Scientist: The target is a HEAT repeat domain-containing protein: MNCRNDVVERIHRIFLSAGVGSNKQLEAVRALGRAGGPKAAELLEQIYQQAFSNSALQMACVAALGEAARGFQVSAERDS

The starting binder is a nanobody: EVQLVESGGGLVQAGGSLRLSCVASGIDVSKSILAWYRQPPGNERDWVATIDSLGSAYADSVKGRFTVSRDNAKNTLYLQMNSLEPEDTATYYCWDQRNQIWGQGTLVTVSS

How does it sit?

Colleague: These structures and binding effects are all model predictions, and experiments might show otherwise. Numbering runs sequentially along each chain, without an antibody scheme.

The binder's CDR2 loop lies against helical target residues, including His12, Leu16, Leu43 and Gln46. Its CDR1 residue Ile33 rests on target Phe15, Ile47 and Gln50, while CDR3 reaches target Val20, Gln25, Leu57 and the stretch from Gln49 to Phe52. Framework residues Tyr37 and Trp47 meet target Val20 and Ser17, respectively. Each mutant is compared with its parent, the best design so far.

Scientist: What happens to binding in the Asp52Glu mutant?

Colleague: It likely falls sharply. Binder Asp52 hydrogen-bonds to target His12 and Gln46 and lies against Leu16, but the mutant cannot be placed reliably. Glutamate keeps the charge and adds a methylene, which suggests that reach matters here.

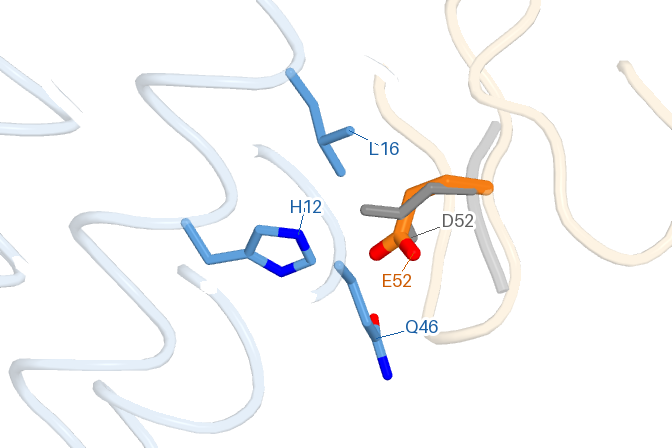
Asp52Glu, with the old side chain gray, the new one orange, and target His12, Leu16 and Gln46 blue. Here and below, any dashes link polar atoms that lie close in one sampled model; the discussion ignores those that don't recur across predictions.

Scientist: After Trp95His and Gln100Trp, does the nanobody bind more or less avidly?

Colleague: Less avidly, the predictions suggest. In the parent, Trp95 covers target Val20 and Gln100 meets target Phe52. Histidine offers less nonpolar surface than tryptophan, but the mutant's placement is uncertain and neither replacement can be singled out.

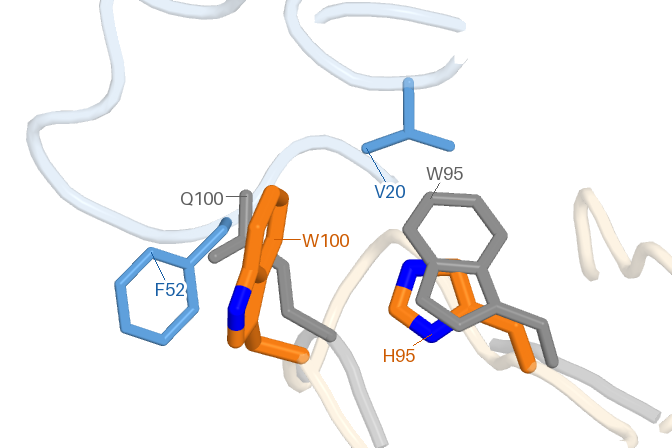
Trp95His and Gln100Trp with target Val20 and Phe52.

Scientist: Would I regret ordering Ser32Gln with Asp52Asn?

Colleague: Probably; predicted binding gets much worse. Binder Ser32 only grazes target Gln50, whereas Asp52 bonds to target His12 and Gln46. Losing the carboxylate could weaken those bonds, though there is no dependable mutant structure, and the larger glutamine might contribute.

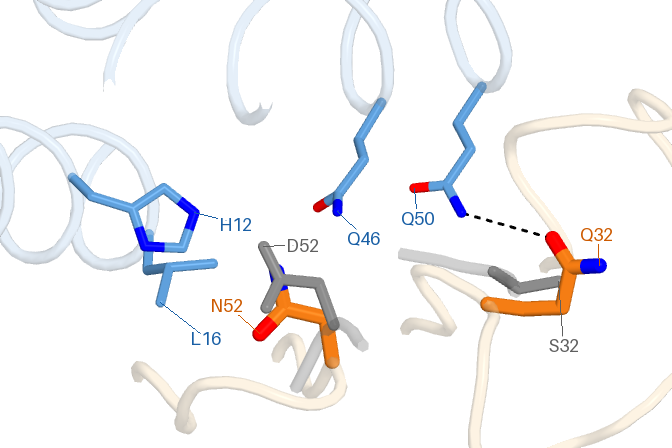
Ser32Gln and Asp52Asn with target His12, Leu16, Gln46 and Gln50.

Scientist: For Arg98Thr, which way does binding move?

Colleague: Downward, as modelled. Binder Arg98 lies along target Gln50, pairs with it backbone to backbone, and hydrogen-bonds to the backbone of target Gln49 and Ala51. Threonine is presumably too short for those last two bonds, although the mutant's position is unresolved.

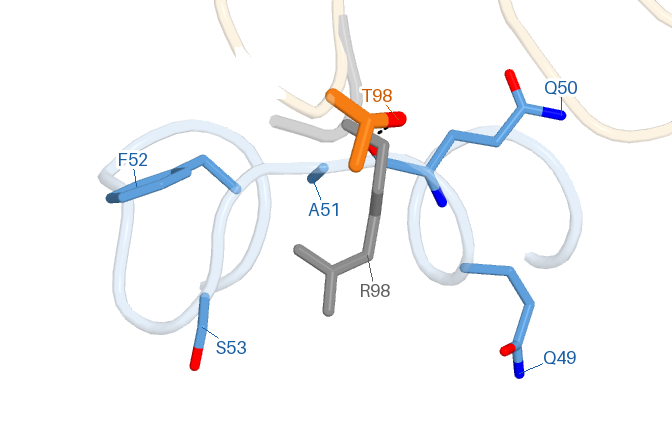
Arg98Thr with target Gln49, Gln50, Ala51 and Phe52.

Scientist: Assume Ser32Ala and Leu54Asp are introduced. Is binding predicted to drop?

Colleague: Yes, it is predicted to drop. The parent's Leu54 nestles against target Glu42, Leu43 and Gln46. The mutant sits differently, with Asp54 just brushing target Lys24 and Ala32 making no consistent contact. Putting a negative charge near target Glu42 while removing nonpolar surface is a plausible cause, but it isn't isolated.

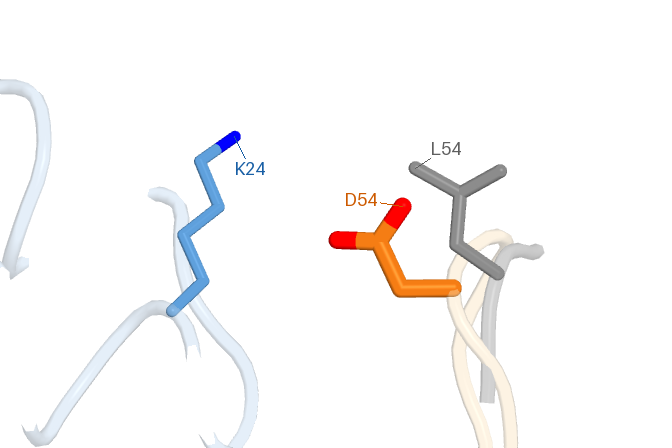
Leu54Asp with target Lys24, the old binder laid onto the new pose.

Scientist: What happens to binding with Leu54Phe?

Colleague: It likely goes up. Phenylalanine meets the same target residues as leucine, Glu42, Leu43 and Gln46, and neighbouring binder Ser53 gains a backbone hydrogen bond to that glutamine. The broad ring may cover this helical surface more fully. This mutant becomes the parent.

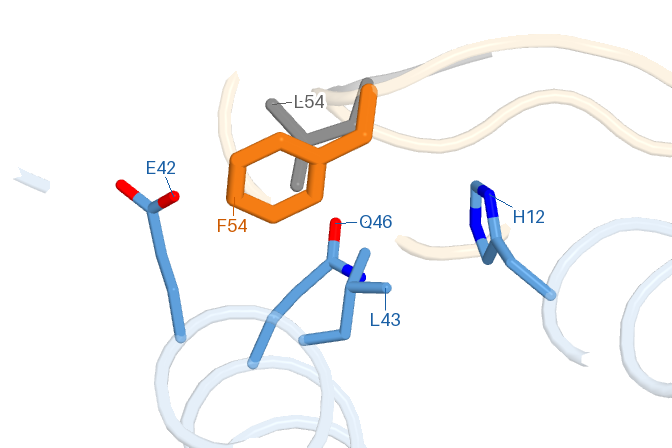
Leu54Phe with target His12, Glu42, Leu43 and Gln46.

Scientist: After Lys31Ile and Gly55Ala, is binding more or less avid?

Colleague: More avid, by prediction. Binder position 31 gives up a backbone hydrogen bond to target Gln50 and now only skims it. Binder Ala55 adds a faint contact with target Arg13 to those glycine makes with His12 and Leu16. These contacts don't explain the gain. Both replacements are carried forward.

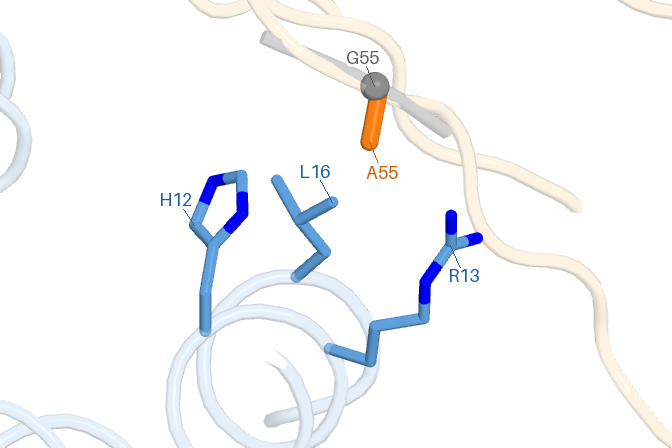
Gly55Ala with target His12, Arg13 and Leu16.

Scientist: Is Arg98Ile with Gln100Val something I'd regret ordering?

Colleague: Probably; computed binding is far worse. Binder Ile98 touches target Phe15, Gln50, Ala51 and Leu57 but loses arginine's hydrogen bonds, while position 100 moves from target Phe52 to Val20. Binder Tyr37 loses hold of that valine, Gln97 switches its hydrogen bond from target Gln25 to the Ala18 backbone, and binder Asn99 takes over target Phe52. The new nonpolar contacts apparently cannot repay this rearrangement.

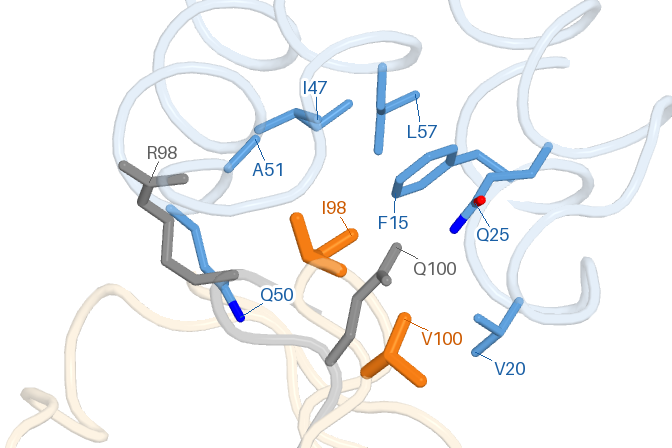
Arg98Ile and Gln100Val with target Phe15, Val20, Gln50, Ala51 and Leu57, the old binder laid onto the new pose.

Scientist: For Ser56Thr with Gln100Glu, what is the direction of any change?

Colleague: Upward: predicted binding improves. Binder position 56 keeps its backbone hydrogen bond to target Arg13, and position 100 stays against target Phe52. With those contacts unchanged, it is unclear whether the added methyl group or the negative charge helps. Both join the parent.

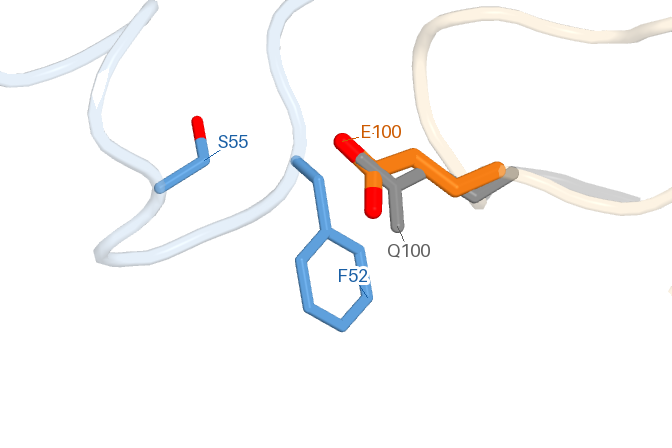
Gln100Glu with target Phe52 and Ser55.

Scientist: Suppose Thr50Phe and Asp52His go in. Is binding predicted to drop?

Colleague: Yes, a steep drop is predicted. Binder Thr50 touches target Leu16 and hydrogen-bonds to its backbone, while binder Asp52 bridges target His12 and Gln46. Two rings could crowd this site and disrupt its polar bonds, though no trustworthy arrangement emerges for the mutant.

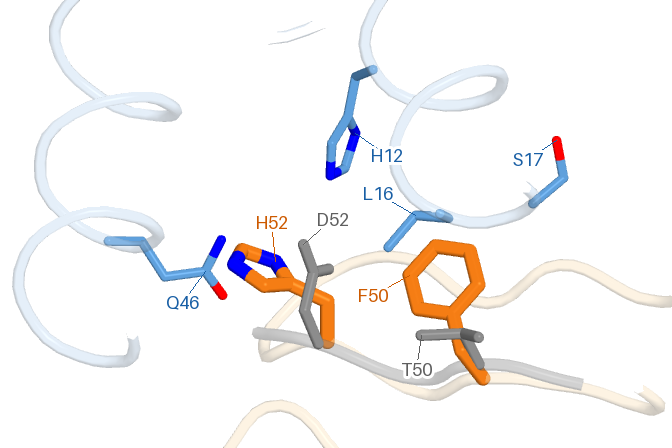
Thr50Phe and Asp52His laid onto the earlier design's pose, with target His12, Leu16, Ser17 and Gln46.

Scientist: What happens to binding with Asp52Asn alone?

Colleague: It likely goes down. Asparagine keeps the bond to target His12 and the contact with Leu16 but lets go of Gln46. Binder Ser53 also loses both bonds to that glutamine, although the Ile31 backbone gains one. Since size hardly changes, aspartate's charge or its two accepting oxygens seem to support this network.

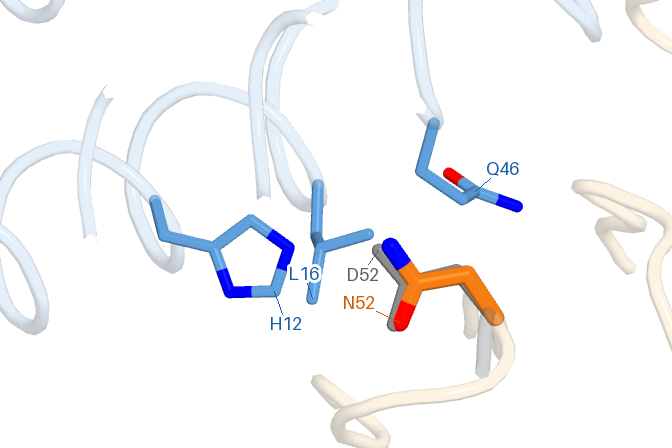
Asp52Asn with target His12, Leu16 and Gln46.

Scientist: After Asp52Gln and Thr56Val, does it bind more or less avidly?

Colleague: Less avidly, as computed. Binder Gln52 bonds to and leans on target His12, leaving Leu16 and Gln46. Binder Ile33 and Ser53 lose that glutamine too. Val56 preserves the backbone bond to target Arg13, so position 52 is the likelier cause.

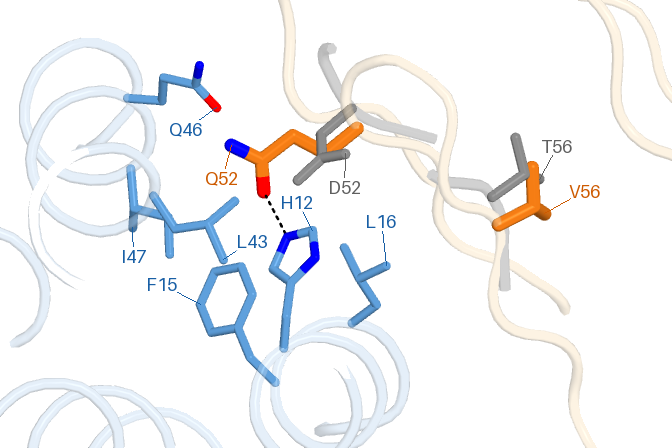
Asp52Gln and Thr56Val with target His12, Phe15, Leu16 and Gln46.

Scientist: Binding-wise, would I regret ordering Arg98Leu?

Colleague: Probably; binding is expected to weaken. Leucine retains both the backbone pairing and the packing with target Gln50, but the hydrogen bond to the target's Gln49 backbone disappears. That suggests arginine's polar tip does work that a hydrocarbon side chain cannot.

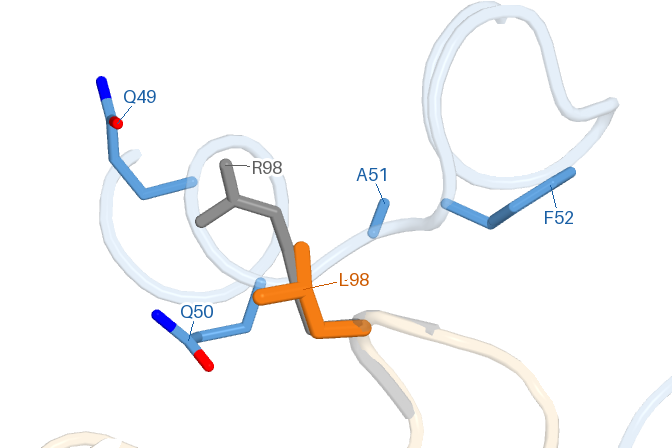
Arg98Leu with target Gln49, Gln50, Ala51 and Phe52.

Scientist: Which way does binding go for Asp52Ser with Ala57Gln?

Colleague: Far downward, in the predictions. Binder Ser52 only grazes target His12, Leu16 and Gln46, without aspartate's hydrogen bonds, and binder Ser53 loses its backbone bond to that glutamine. Binder Gln57 keeps target Leu16 and adds Arg13. Serine may be too short to bridge the site, though the two effects aren't separated.

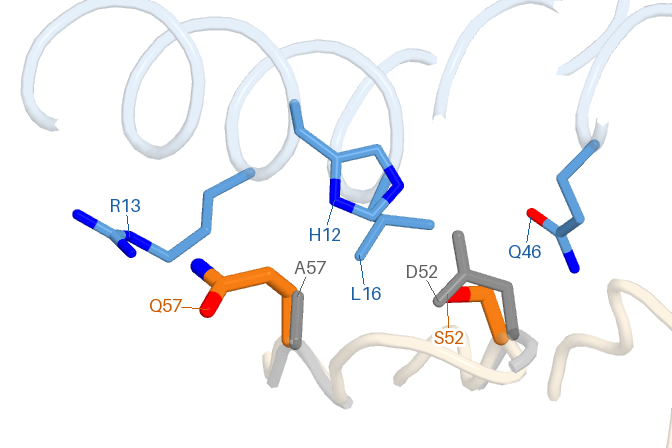
Asp52Ser and Ala57Gln with target His12, Arg13, Leu16 and Gln46.

Scientist: Assume Asp52Leu and Glu100Met are introduced. Is a drop predicted?

Colleague: Yes, a large drop is predicted. Leucine resembles aspartate in shape, but its side chain cannot hydrogen-bond to target His12 or Gln46. The complex is too uncertain to say whether methionine keeps glutamate's contact with target Phe52, or which replacement costs more.

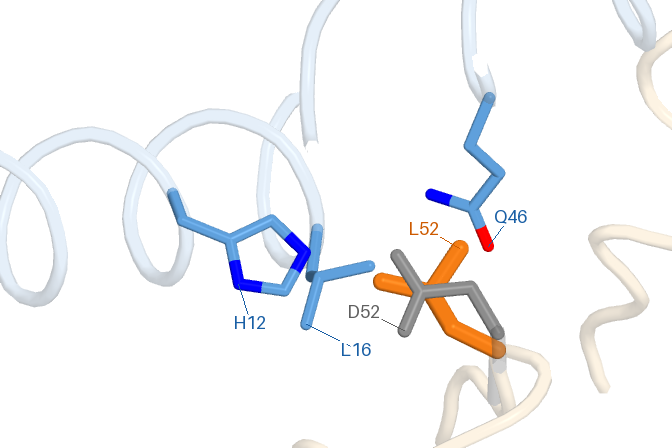
Asp52Leu laid onto the earlier design's pose, with target His12, Leu16 and Gln46.

Scientist: What happens to binding with Ser53Gly and Ala55Gly?

Colleague: It likely declines. Without its hydroxyl, binder position 53 keeps only the backbone bond to target Gln46, and binder Ile33 slips off that residue. Position 55 loses its faint touch on target Arg13. Two glycines might also make the loop floppier and costlier to order on binding.

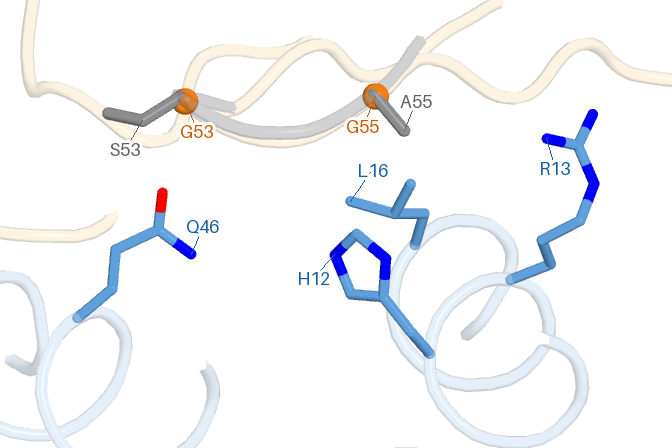
Ser53Gly and Ala55Gly with target His12, Arg13, Leu16 and Gln46.

Scientist: After Ile33Leu and Phe54Met, is binding more or less avid?

Colleague: Less avid, as modelled. Binder Leu33 keeps target Phe15 and Gln50 but loses Gln46 and Ile47. Binder Met54 holds only target Leu43, giving up Glu42 and Gln46. Binder Asp52 and the Ser53 backbone also release that glutamine. Both replacements stay hydrophobic, so shape appears to matter at one or both positions.

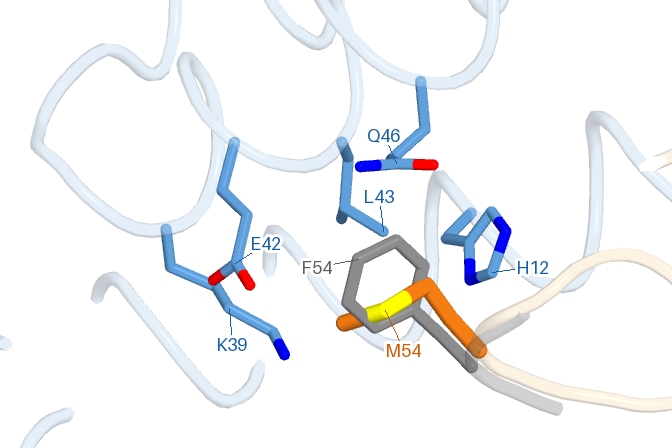
Phe54Met with target Lys39, Glu42, Leu43 and Gln46.

Scientist: Would I regret ordering Ala55Glu with Asn99Val?

Colleague: Probably; predicted binding is much poorer. Binder Glu55 turns light contacts into packing against target His12 and Leu16, with a hydrogen bond to the histidine, which binder Phe54 now meets too. Val99 loses asparagine's slight touch on target Phe52. Meanwhile, binder Thr56 and Arg98 lose their bonds to target Arg13 and Gln49, respectively. Those losses may outweigh the gains, and either replacement could be responsible.

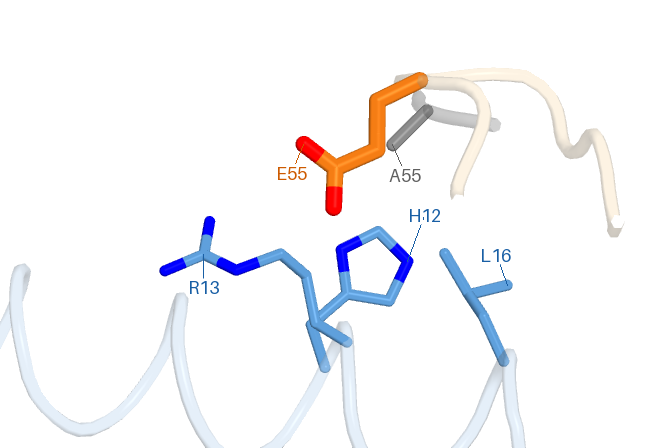
Ala55Glu with target His12, Arg13 and Leu16.

Scientist: For Asp52Trp with Arg98Tyr, which direction does binding take?

Colleague: Downward: computed binding deteriorates greatly. The parent's Asp52 bonds to target His12 and Gln46, and its Arg98 to the target backbone at Gln49 and Gln50. Bulky aromatics probably cannot reproduce that geometry, but the mutant has no reliable placement to confirm it.

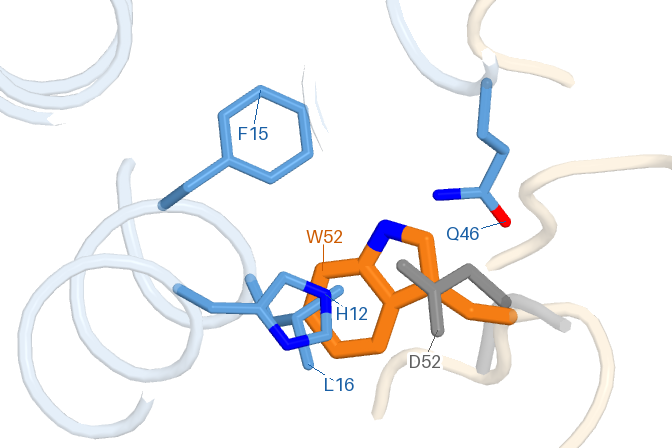
Asp52Trp laid onto the earlier design's pose, with target His12, Phe15, Leu16 and Gln46.

Scientist: Which design comes out best overall?

Colleague: The one carrying Lys31Ile, Leu54Phe, Gly55Ala, Ser56Thr and Gln100Glu. It is predicted to bind far better than the start, with a confidently modelled interface.

Its sequence is: EVQLVESGGGLVQAGGSLRLSCVASGIDVSISILAWYRQPPGNERDWVATIDSFATAYADSVKGRFTVSRDNAKNTLYLQMNSLEPEDTATYYCWDQRNEIWGQGTLVTVSS

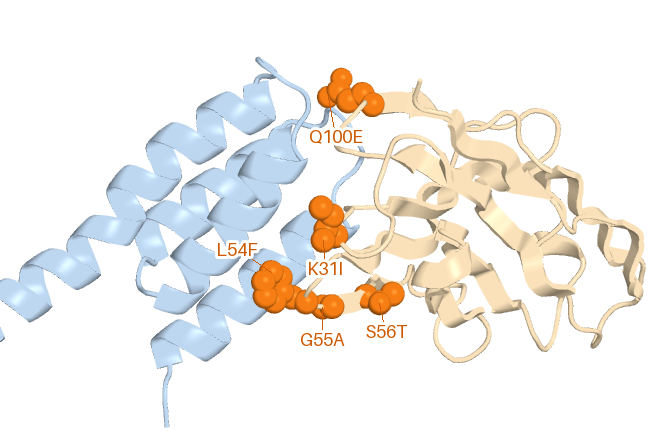
The final complex, with the target pale blue, the binder pale orange, and side chains that differ from the start as orange spheres.

Scientist: So what does this target want from a binder?

Colleague: The predictions favor a precise polar network surrounded by well-fitted packing. In CDR2, that means a short carboxylate, Asp52, bridging target His12 and Gln46, with the binder's Ser53 hydroxyl and aromatic Phe54 converging on the same glutamine. In CDR3, they favor a long hydrogen-bond donor, Arg98, reaching the target backbone.

Around these, the best design keeps branched Ile33 against target Phe15 and Ile47, small Thr50 and Ala57 against target Leu16, and aromatic Tyr37, Trp95 and Trp102 around target Val20, though none is varied alone. The binder's Ile31 with Ala55, and Thr56 with Glu100, are supported only as pairs.

The predictions argue against lengthening or neutralizing binder Asp52 and against trading Arg98 for a short or nonpolar residue. Paired replacements also cast doubt on acids at binder positions 54 and 55 and on extra glycines in CDR2. Above all, they disfavor adding contacts at the expense of the hydrogen bonds around binder Asp52 and Arg98.